# Designing a nanobody against a DUF1699 protein

The target is a DUF1699 domain-containing protein from Methanococcales.

Target sequence: MIEVRGKSPKEIIEKLENMDLKGEDEIYINTELSKDLIIYLLENTNINTIYLPPSKYKRTKEKLINALKEIGLTVKPLKVKVGRPSKNREIVAKYMDKKPWEISKITGLNLKTVEYHYYKIRNESRCKNQQ

Starting nanobody, numbered sequentially: QVQLQESGGGLVQAGGSLRLSCTVSGRDENPPVTGWFRQAAGKGREFVAAMNWNYGRTYHTDSVKGRFTISKDSAKNTMYLQMNSLKPEDTAVYYCAHFDLRPLLDGKIPLDNWGQGTQVTVSS

A model of the two together, with the target as the first chain:
């Protein structure tokens, strides 16, 4: 699950525009949804599930949630602590042709998290000589 | 300007299959979506299915999910709707449209960029 944090839906969109979301189907967003953000996700990603903080989810009109479900986008509440996405390794693996600080900028992941996964993957690749 | 030509409608028995085609002329990448709406007699137009030309992402209303499959041939600028397991309630005029998904968020339909429509009739 990709986790994107910002002060507004507009800032979330700006961050998403600098990310490669290929192969990602779930996202956590800490802001309310806007129609611009929703359209961005529907037209520029394969995201089919959006997680929101419970308070933001409660403020989302049920009519909108139902309309989104009808076109293949599910919205669910989720309590999340900052910086704990479960797919960080898979995210970093997509950018192994770049340096860790570039990956951190592109993905929005903490540099320490990126470095952990980057070097772990790199070491595994060096050990696969028999395939 | 965008021009849309539908074909492939007709009469089919319940449980049968039909394939609709939509050729899109003058398409640009915004909006990136082409798809199908339908209008049963005495009812408004409703969304059926659509495809994103850039990502291949598909969108389906719940009532057709698993029965209808949308695909494209980018070289021919043509989108296809394969309709399987047809039911009498699928009887409608099917319209191709090139549109922005935004109106659907408000329960609305696009205002322009429609084809002329093709009749699909499913008999019992």
């Amino acid at each position: 699950m990709i986790e994107v944090r910002g002060k507004s839906p507009k800032e979330i969109i700006e961050k998403l525009e600098n990310m490669d979301l290929k192969g990602e189907d779930e996202i956590y967003i800490n802001t309310e949804l806007s129609k611009d953000l929703i359209i961005y996700l529907l037209e520029n990603t394969n995201i089919n599930t959006i997680y929101l903080p419970p308070s933001k989810y409660k403020r989302t009109k049920e009519k909108l949630i139902n309309a989104l479900k009808e076109i293949g986008l599910t919205v669910k509440p989720l309590k999340v602590k900052v910086g704990r996405p479960s797919k960080n390794r898979e995210i970093v693996a997509k950018y192994m042709d770049k340096k860790p600080w570039e990956i951190s900028k592109i993905t929005g992941l903490n540099l320490k998290t990126v470095e952990y996964h980057y070097y772990k993957i790199r070491n595994e690749s060096r050990c696969k000589n028999q395939q | 300007q965008v021009q849309l030509q539908e074909s492939g409608g007709g009469l089919v028995q319940a449980g049968g299959s039909l394939r609709l085609s939509c050729t899109v002329s003058g398409r640009d990448e915004n909006p990136p979506v082409t798809g199908w709406f339908r209008q049963a007699a005495g009812k408004g137009r409703e969304f059926v299915a659509a495809m994103n030309w850039n990502y291949g992402r598909t969108y389906h209303t719940d009532s057709v999910k698993g029965r209808f499959t949308i695909s494209k041939d980018s070289a021919k600028n043509t989108m296809y709707l394969q309709m399987n397991s047809l039911k009498p309630e699928d009887t409608a005029v099917y319209y191709c449209a090139h549109f922005d998904l935004r109106p659907l968020l408000d329960g609305k339909i696009p205002l322009d960029n429609w084809g002329q429509g093709t009749q699909v009739t499913v008999s019992s």

All structures and binding effects here are computed predictions, not experimental measurements.

## CDR3 and its surroundings

Problem: What is the predicted net effect on binding of the nanobody's CDR3 mutations p.Leu101Tyr + p.Arg102His?

Solution: A large net loss, so the start remains the working design. Tyr101 extends leucine's contact with target Leu42 to Ile39 and Glu43. His102 still touches target Ile39 but loses arginine's packing on Lys35 and salt bridge to Asp36. Histidine is shorter and mostly uncharged, which may explain the loss.

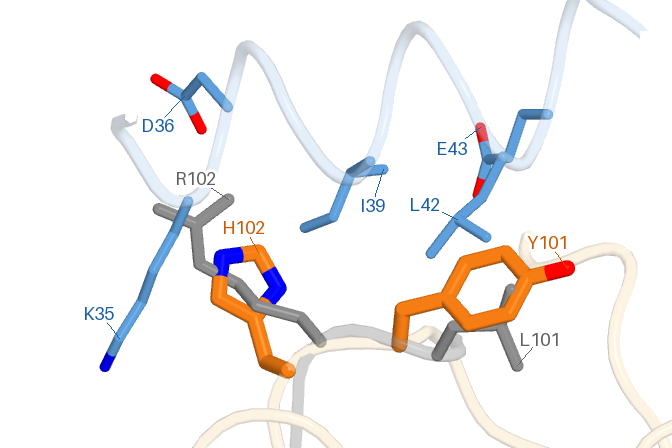
The p.Leu101Tyr + p.Arg102His sites near target Asp36 and Leu42, with old side chains gray, new ones orange and target residues blue. Each close-up shows one of several predicted models, with close polar atoms joined by dashes; the text counts only contacts that most of the models share.

Problem: State whether p.Tyr55Asn + p.Leu101Trp + p.Leu104Phe + p.Ile109Arg is predicted to be favourable or unfavourable for binding.

Solution: Favourable, and this candidate becomes the working design. In CDR2, Asn55 trades packing on target Asn44 for a hydrogen bond to Glu43's backbone. In CDR3, Trp101 covers target Glu43 and Ile71 as well as Leu42, while Phe104 rests on Glu70 and Ile71, where leucine only grazed the helix. Arg109 adds a salt bridge to target Glu70. Larger rings plausibly suit this hydrophobic patch, but no single mutation can be credited.

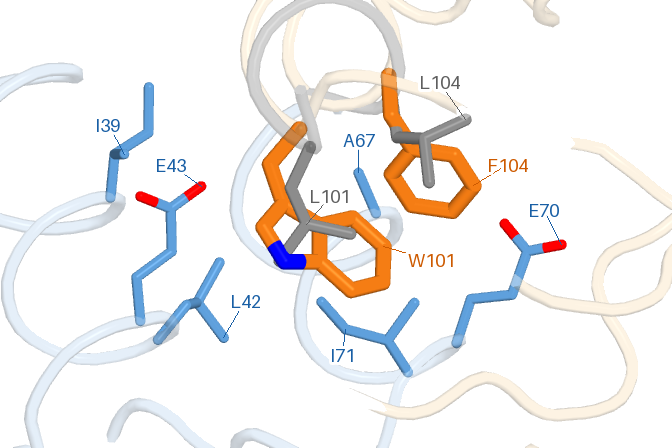
The p.Leu101Trp + p.Leu104Phe sites near target Leu42, Glu70 and Ile71.

Problem: Might p.Pro103Asp, in CDR3, make the modelled binder weaker?

Solution: Stronger, in fact, and it is carried forward. Neither residue contacts the target steadily. Elsewhere, binder Tyr59 reaches target Ile71 and framework Lys65 engages Gly72, so the effect may be indirect, through loop shape.

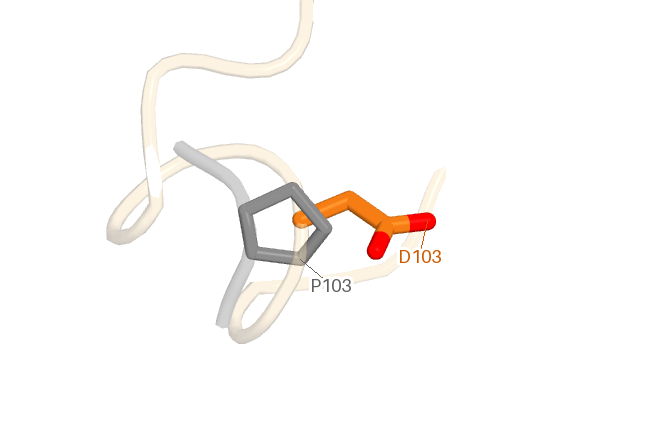
The p.Pro103Asp site, with no target residue close enough to draw.

Problem: Does p.Asn55Thr + p.Thr58Ala + p.Asp100Asn + p.Leu111Arg weaken predicted binding?

Solution: No, it is about unchanged, and the working design stays. Thr55 loses the hydrogen bond to target Glu43's backbone, suggesting that bond is dispensable. Binder positions 58 (CDR2), 100 and 111 (CDR3) have no steady contact before or after.

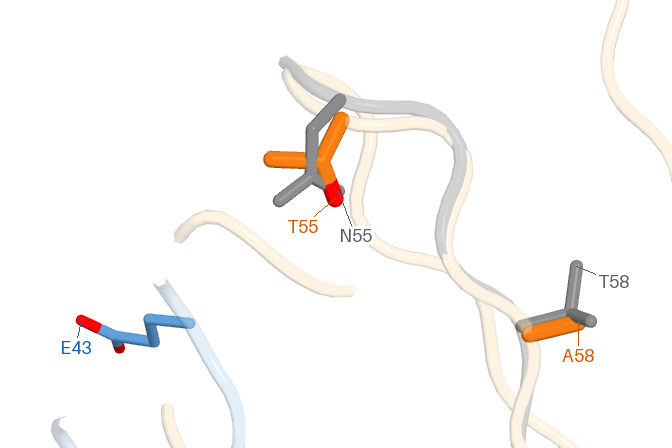
The p.Asn55Thr + p.Thr58Ala sites, shown with target Glu43.

## The two target helices

Problem: p.Tyr59Thr + p.Asp106Tyr: keep or toss, going by predicted binding?

Solution: Toss; it worsens greatly. In CDR2, Tyr59 hydrogen-bonds to target Leu42's backbone and packs against Leu42 and Ile71, whereas the short threonine only brushes Ile71. In CDR3, Tyr106 replaces a salt bridge to target Lys35 with packing on Lys35 and Ile39. Losing Tyr59's link between the helices is a plausible cause, though the added bulk at 106 could contribute.

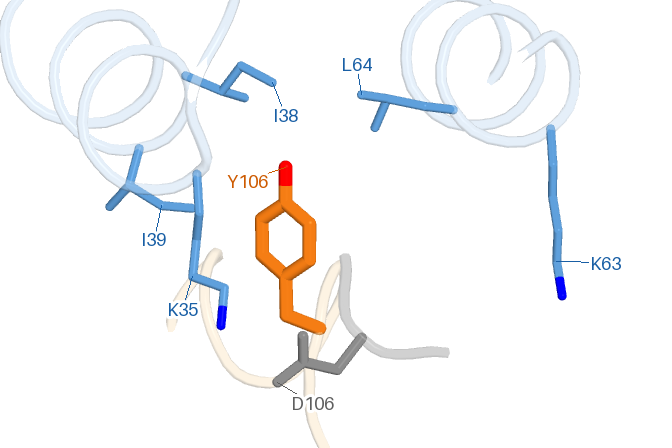
The p.Asp106Tyr site near target Lys35 and Ile39.

Problem: How would predicted binding shift if the binder took on p.Phe104Tyr?

Solution: It would probably not shift, so Phe104 stays. The ring still packs on target Ala67 and Ile71, while a hydrogen bond replaces its packing on Glu70. Either aromatic seems to fit.

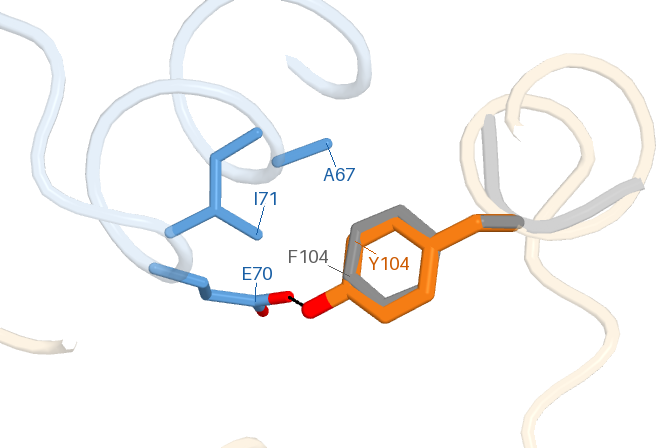
The p.Phe104Tyr site beside target Ala67, Glu70 and Ile71.

Problem: What is the computed net effect on binding of p.Leu105Phe, in CDR3?

Solution: No net effect; Leu105 stays. Both residues touch target Lys35 and Ile38, but phenylalanine exchanges Ile39 and Leu64 for Leu42, Ala67, Leu68 and Ile71. Binder Trp101 and Phe104 each give up some packing, perhaps offsetting the wider reach.

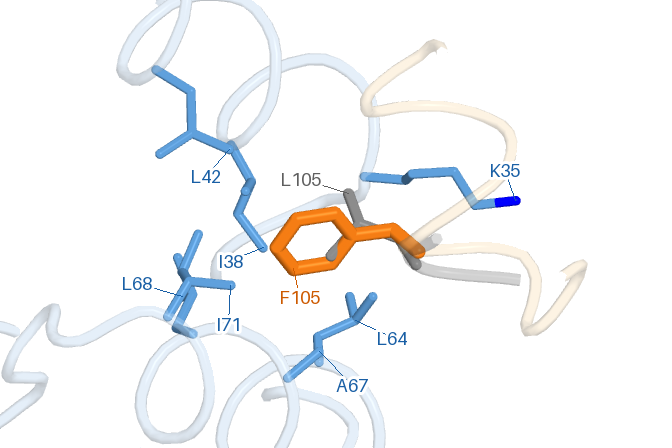
The p.Leu105Phe site among target Ile38, Leu42, Leu68 and Ile71.

## The end of CDR3 and the CDR2 edge

Problem: State whether p.Pro110Ser + p.Asp112Phe is predicted to be favourable or unfavourable for binding.

Solution: Favourable, and both mutations join the working design. Neither CDR3 position touches the target steadily before or after, so the contacts do not explain the gain.

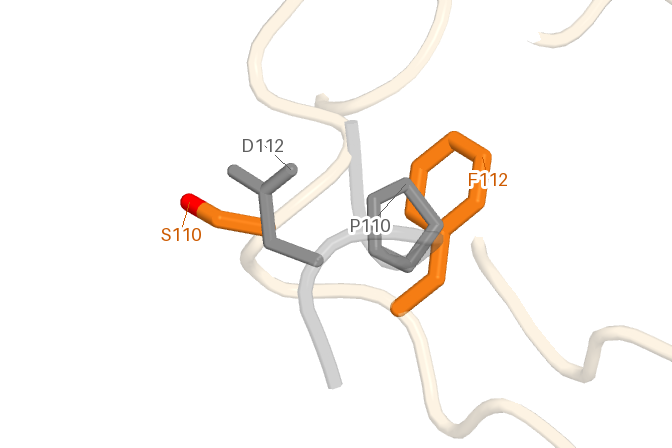
The p.Pro110Ser + p.Asp112Phe sites, with no target residue close enough to draw.

Problem: Might p.Asn55Gly + p.Arg57Lys, in CDR2, make the modelled binder weaker?

Solution: Not weaker, just equivalent, and neither is kept. Gly55 loses the bond to target Glu43. Arg57 hydrogen-bonds to the backbone of target Leu41, Leu42, Thr45 and Ile47; lysine drops these, bonds to Asn46's backbone and still reaches Asn48. A long, positive side chain may be enough where this helix ends.

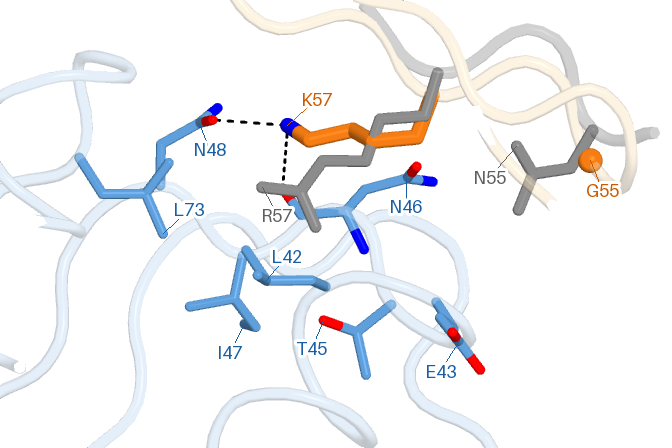
The p.Asn55Gly + p.Arg57Lys sites near target Glu43, Asn46 and Asn48.

Problem: Does p.Thr58Ala + p.Arg109Glu + p.Ser110Pro + p.Phe112Tyr weaken predicted binding?

Solution: No, it is about unchanged, and the working design stays. Glu109 gives up the salt bridge to target Glu70, while the other three positions remain out of steady contact. That bridge appears optional.

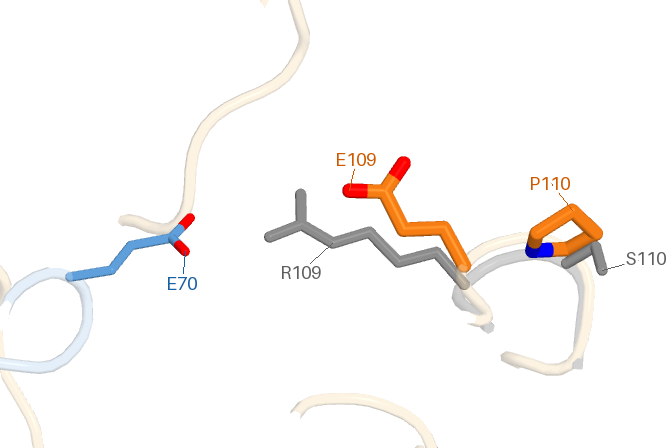
The p.Arg109Glu + p.Ser110Pro sites, shown with target Glu70.

Problem: p.Asn55Tyr: keep or toss, going by predicted binding?

Solution: Either, since it is unaffected; Asn55 stays. Restoring tyrosine swaps the backbone hydrogen bond for packing on target Glu43, Asn44 and Thr45. This mutation alone suggests that position 55 did not drive the earlier gain.

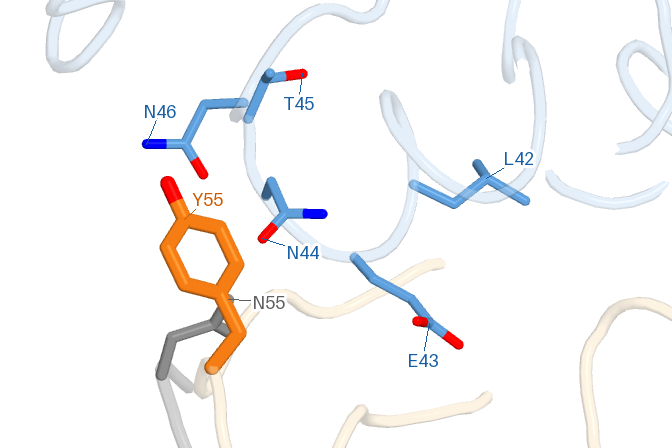
The p.Asn55Tyr site beside target Glu43, Asn44 and Thr45.

## The Lys35 rim and the hydrophobic centre

Problem: How would predicted binding shift if the binder took on p.Asp106Gly?

Solution: It would probably not shift, so Asp106 stays. The salt bridge to target Lys35 disappears, and glycine's backbone bonds to Lys63 instead. The bridge seems replaceable, which points further toward Tyr59 in the p.Tyr59Thr + p.Asp106Tyr loss.

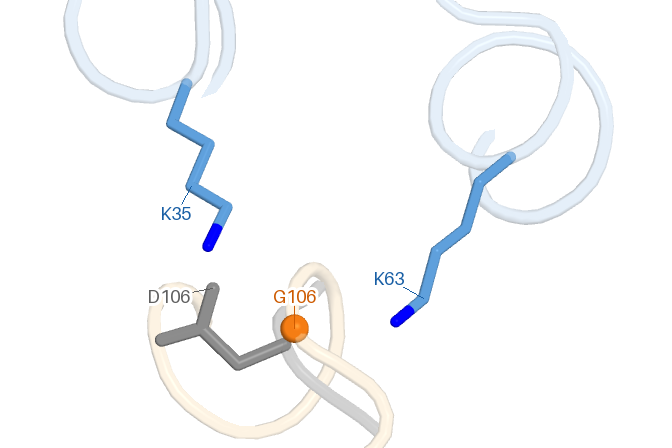
The p.Asp106Gly site near target Lys35 and Lys63.

Problem: What is the computed net effect on binding of p.Tyr59Ile + p.Phe104Leu + p.Leu105Lys + p.Arg109Tyr?

Solution: A large net loss, and the candidate is dropped. It has no reliably predicted placement, so new contacts cannot be read. It removes two rings that cover target Ile71 and the salt bridge to Glu70, and puts a charge where leucine met Ile38, Ile39 and Leu64. Disrupted hydrophobic packing is a reasonable inference.

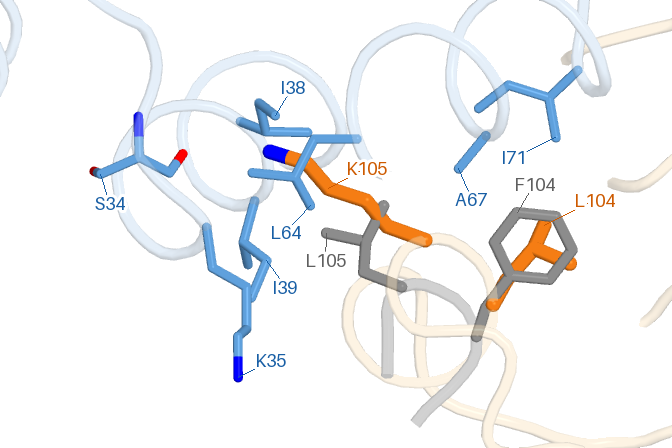
The p.Phe104Leu + p.Leu105Lys sites, laid onto the working design's pose near target Ile38, Leu64 and Ile71.

Problem: State whether p.Arg57Asn + p.Arg102His + p.Phe104Glu + p.Arg109Ser is predicted to be favourable or unfavourable for binding.

Solution: Strongly unfavourable; the binder sits differently, and the candidate is dropped. Asn57 loses arginine's hydrogen bonds and only skims target Asn46. His102 and Glu104 lose steady contact, and Ser109 leaves target Glu70 to graze Lys61 and Lys63. Too much changes to blame one mutation.

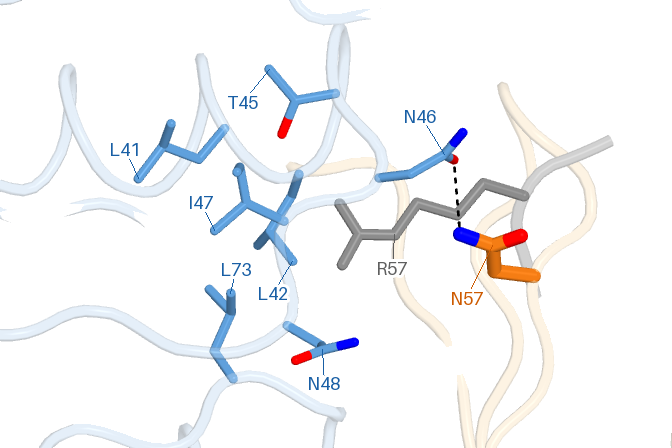
The p.Arg57Asn site near target Leu41, Thr45, Asn46 and Ile47.

Problem: Might p.Trp101Tyr make the modelled binder weaker?

Solution: Not weaker, just equivalent; Trp101 stays. Tyrosine keeps the packing on target Leu42 and Glu43 and trades Ile71 for Ile39. Its tolerance here suggests that His102 caused the first candidate's loss, although the background differs.

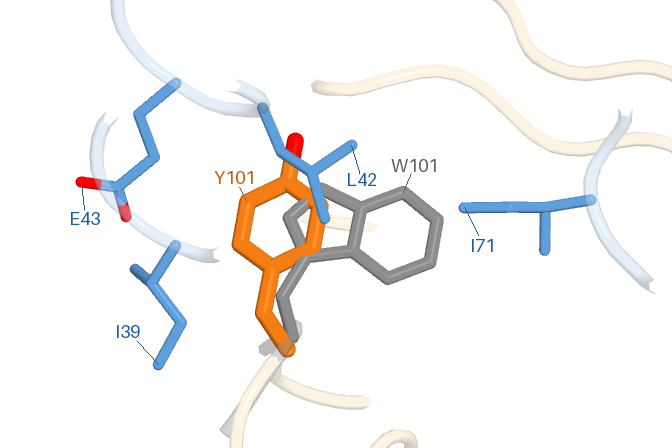
The p.Trp101Tyr site among target Ile39, Leu42, Glu43 and Ile71.

Problem: Does p.Arg102Met + p.Phe104Tyr weaken predicted binding?

Solution: Yes, and the candidate is dropped. Met102 packs on target Lys35 and Ile39 but cannot form arginine's salt bridge to Asp36. Tyr104 again hydrogen-bonds to target Glu70. Since it was neutral alone, losing Arg102 is the likelier cause, despite that arginine's closeness to the positive Lys35.

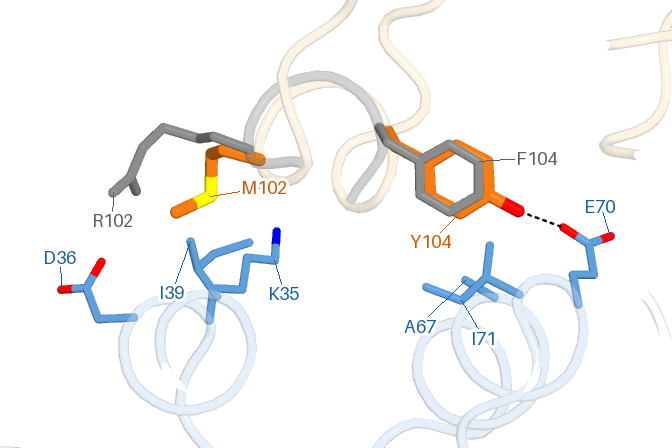
The p.Arg102Met + p.Phe104Tyr sites near target Asp36, Ile39 and Glu70.

## CDR1

Problem: p.Pro31Gln: keep or toss, going by predicted binding?

Solution: Either, since it is unaffected; Pro31 stays. Neither residue makes steady contact with the target.

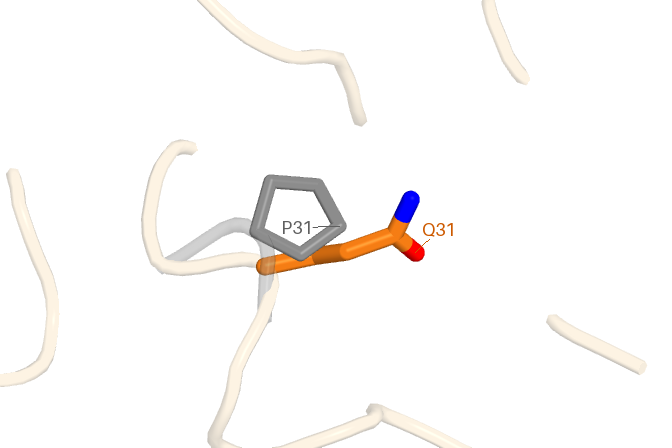
The p.Pro31Gln site, with no target residue close enough to draw.

## What this target wants

The best design carries p.Tyr55Asn + p.Leu101Trp + p.Pro103Asp + p.Leu104Phe + p.Ile109Arg + p.Pro110Ser + p.Asp112Phe. It is predicted to bind far better than the start, with a confidently modelled interface.

Its sequence: QVQLQESGGGLVQAGGSLRLSCTVSGRDENPPVTGWFRQAAGKGREFVAAMNWNNGRTYHTDSVKGRFTISKDSAKNTMYLQMNSLKPEDTAVYYCAHFDWRDFLDGKRSLFNWGQGTQVTVSS

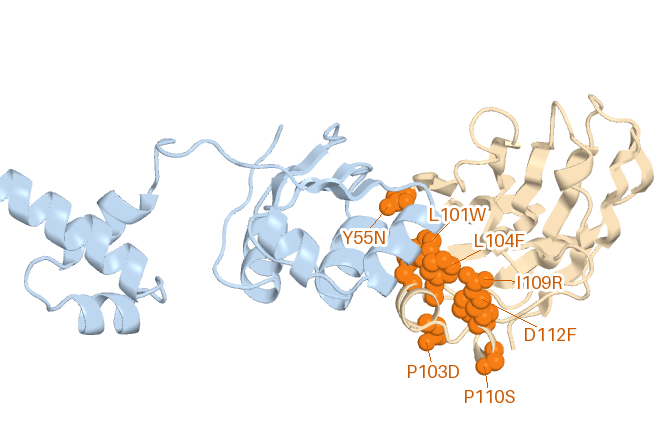
The whole complex, with the target pale blue, the binder pale orange and side chains that differ from the start as orange spheres.

The predictions favour covering target Ile38, Ile39, Leu42 and Ile71 with tyrosine at binder position 59, aromatics at 101 and 104, and leucine or phenylalanine at 105. Framework Phe47, never varied, also packs on target Ile71. Around this patch, they favour Arg102 facing target Asp36 and arginine or lysine at 57 facing the loop from Thr45 to Asn48. Asp103 and the Ser110 and Phe112 pair help without direct contact, while position 55 and the salt bridges from 106 and 109 appear flexible.

Replacing Arg102 or Tyr59, shortening position 57, and putting charge at 104 or 105 all look worth avoiding, although each occurs only alongside other mutations.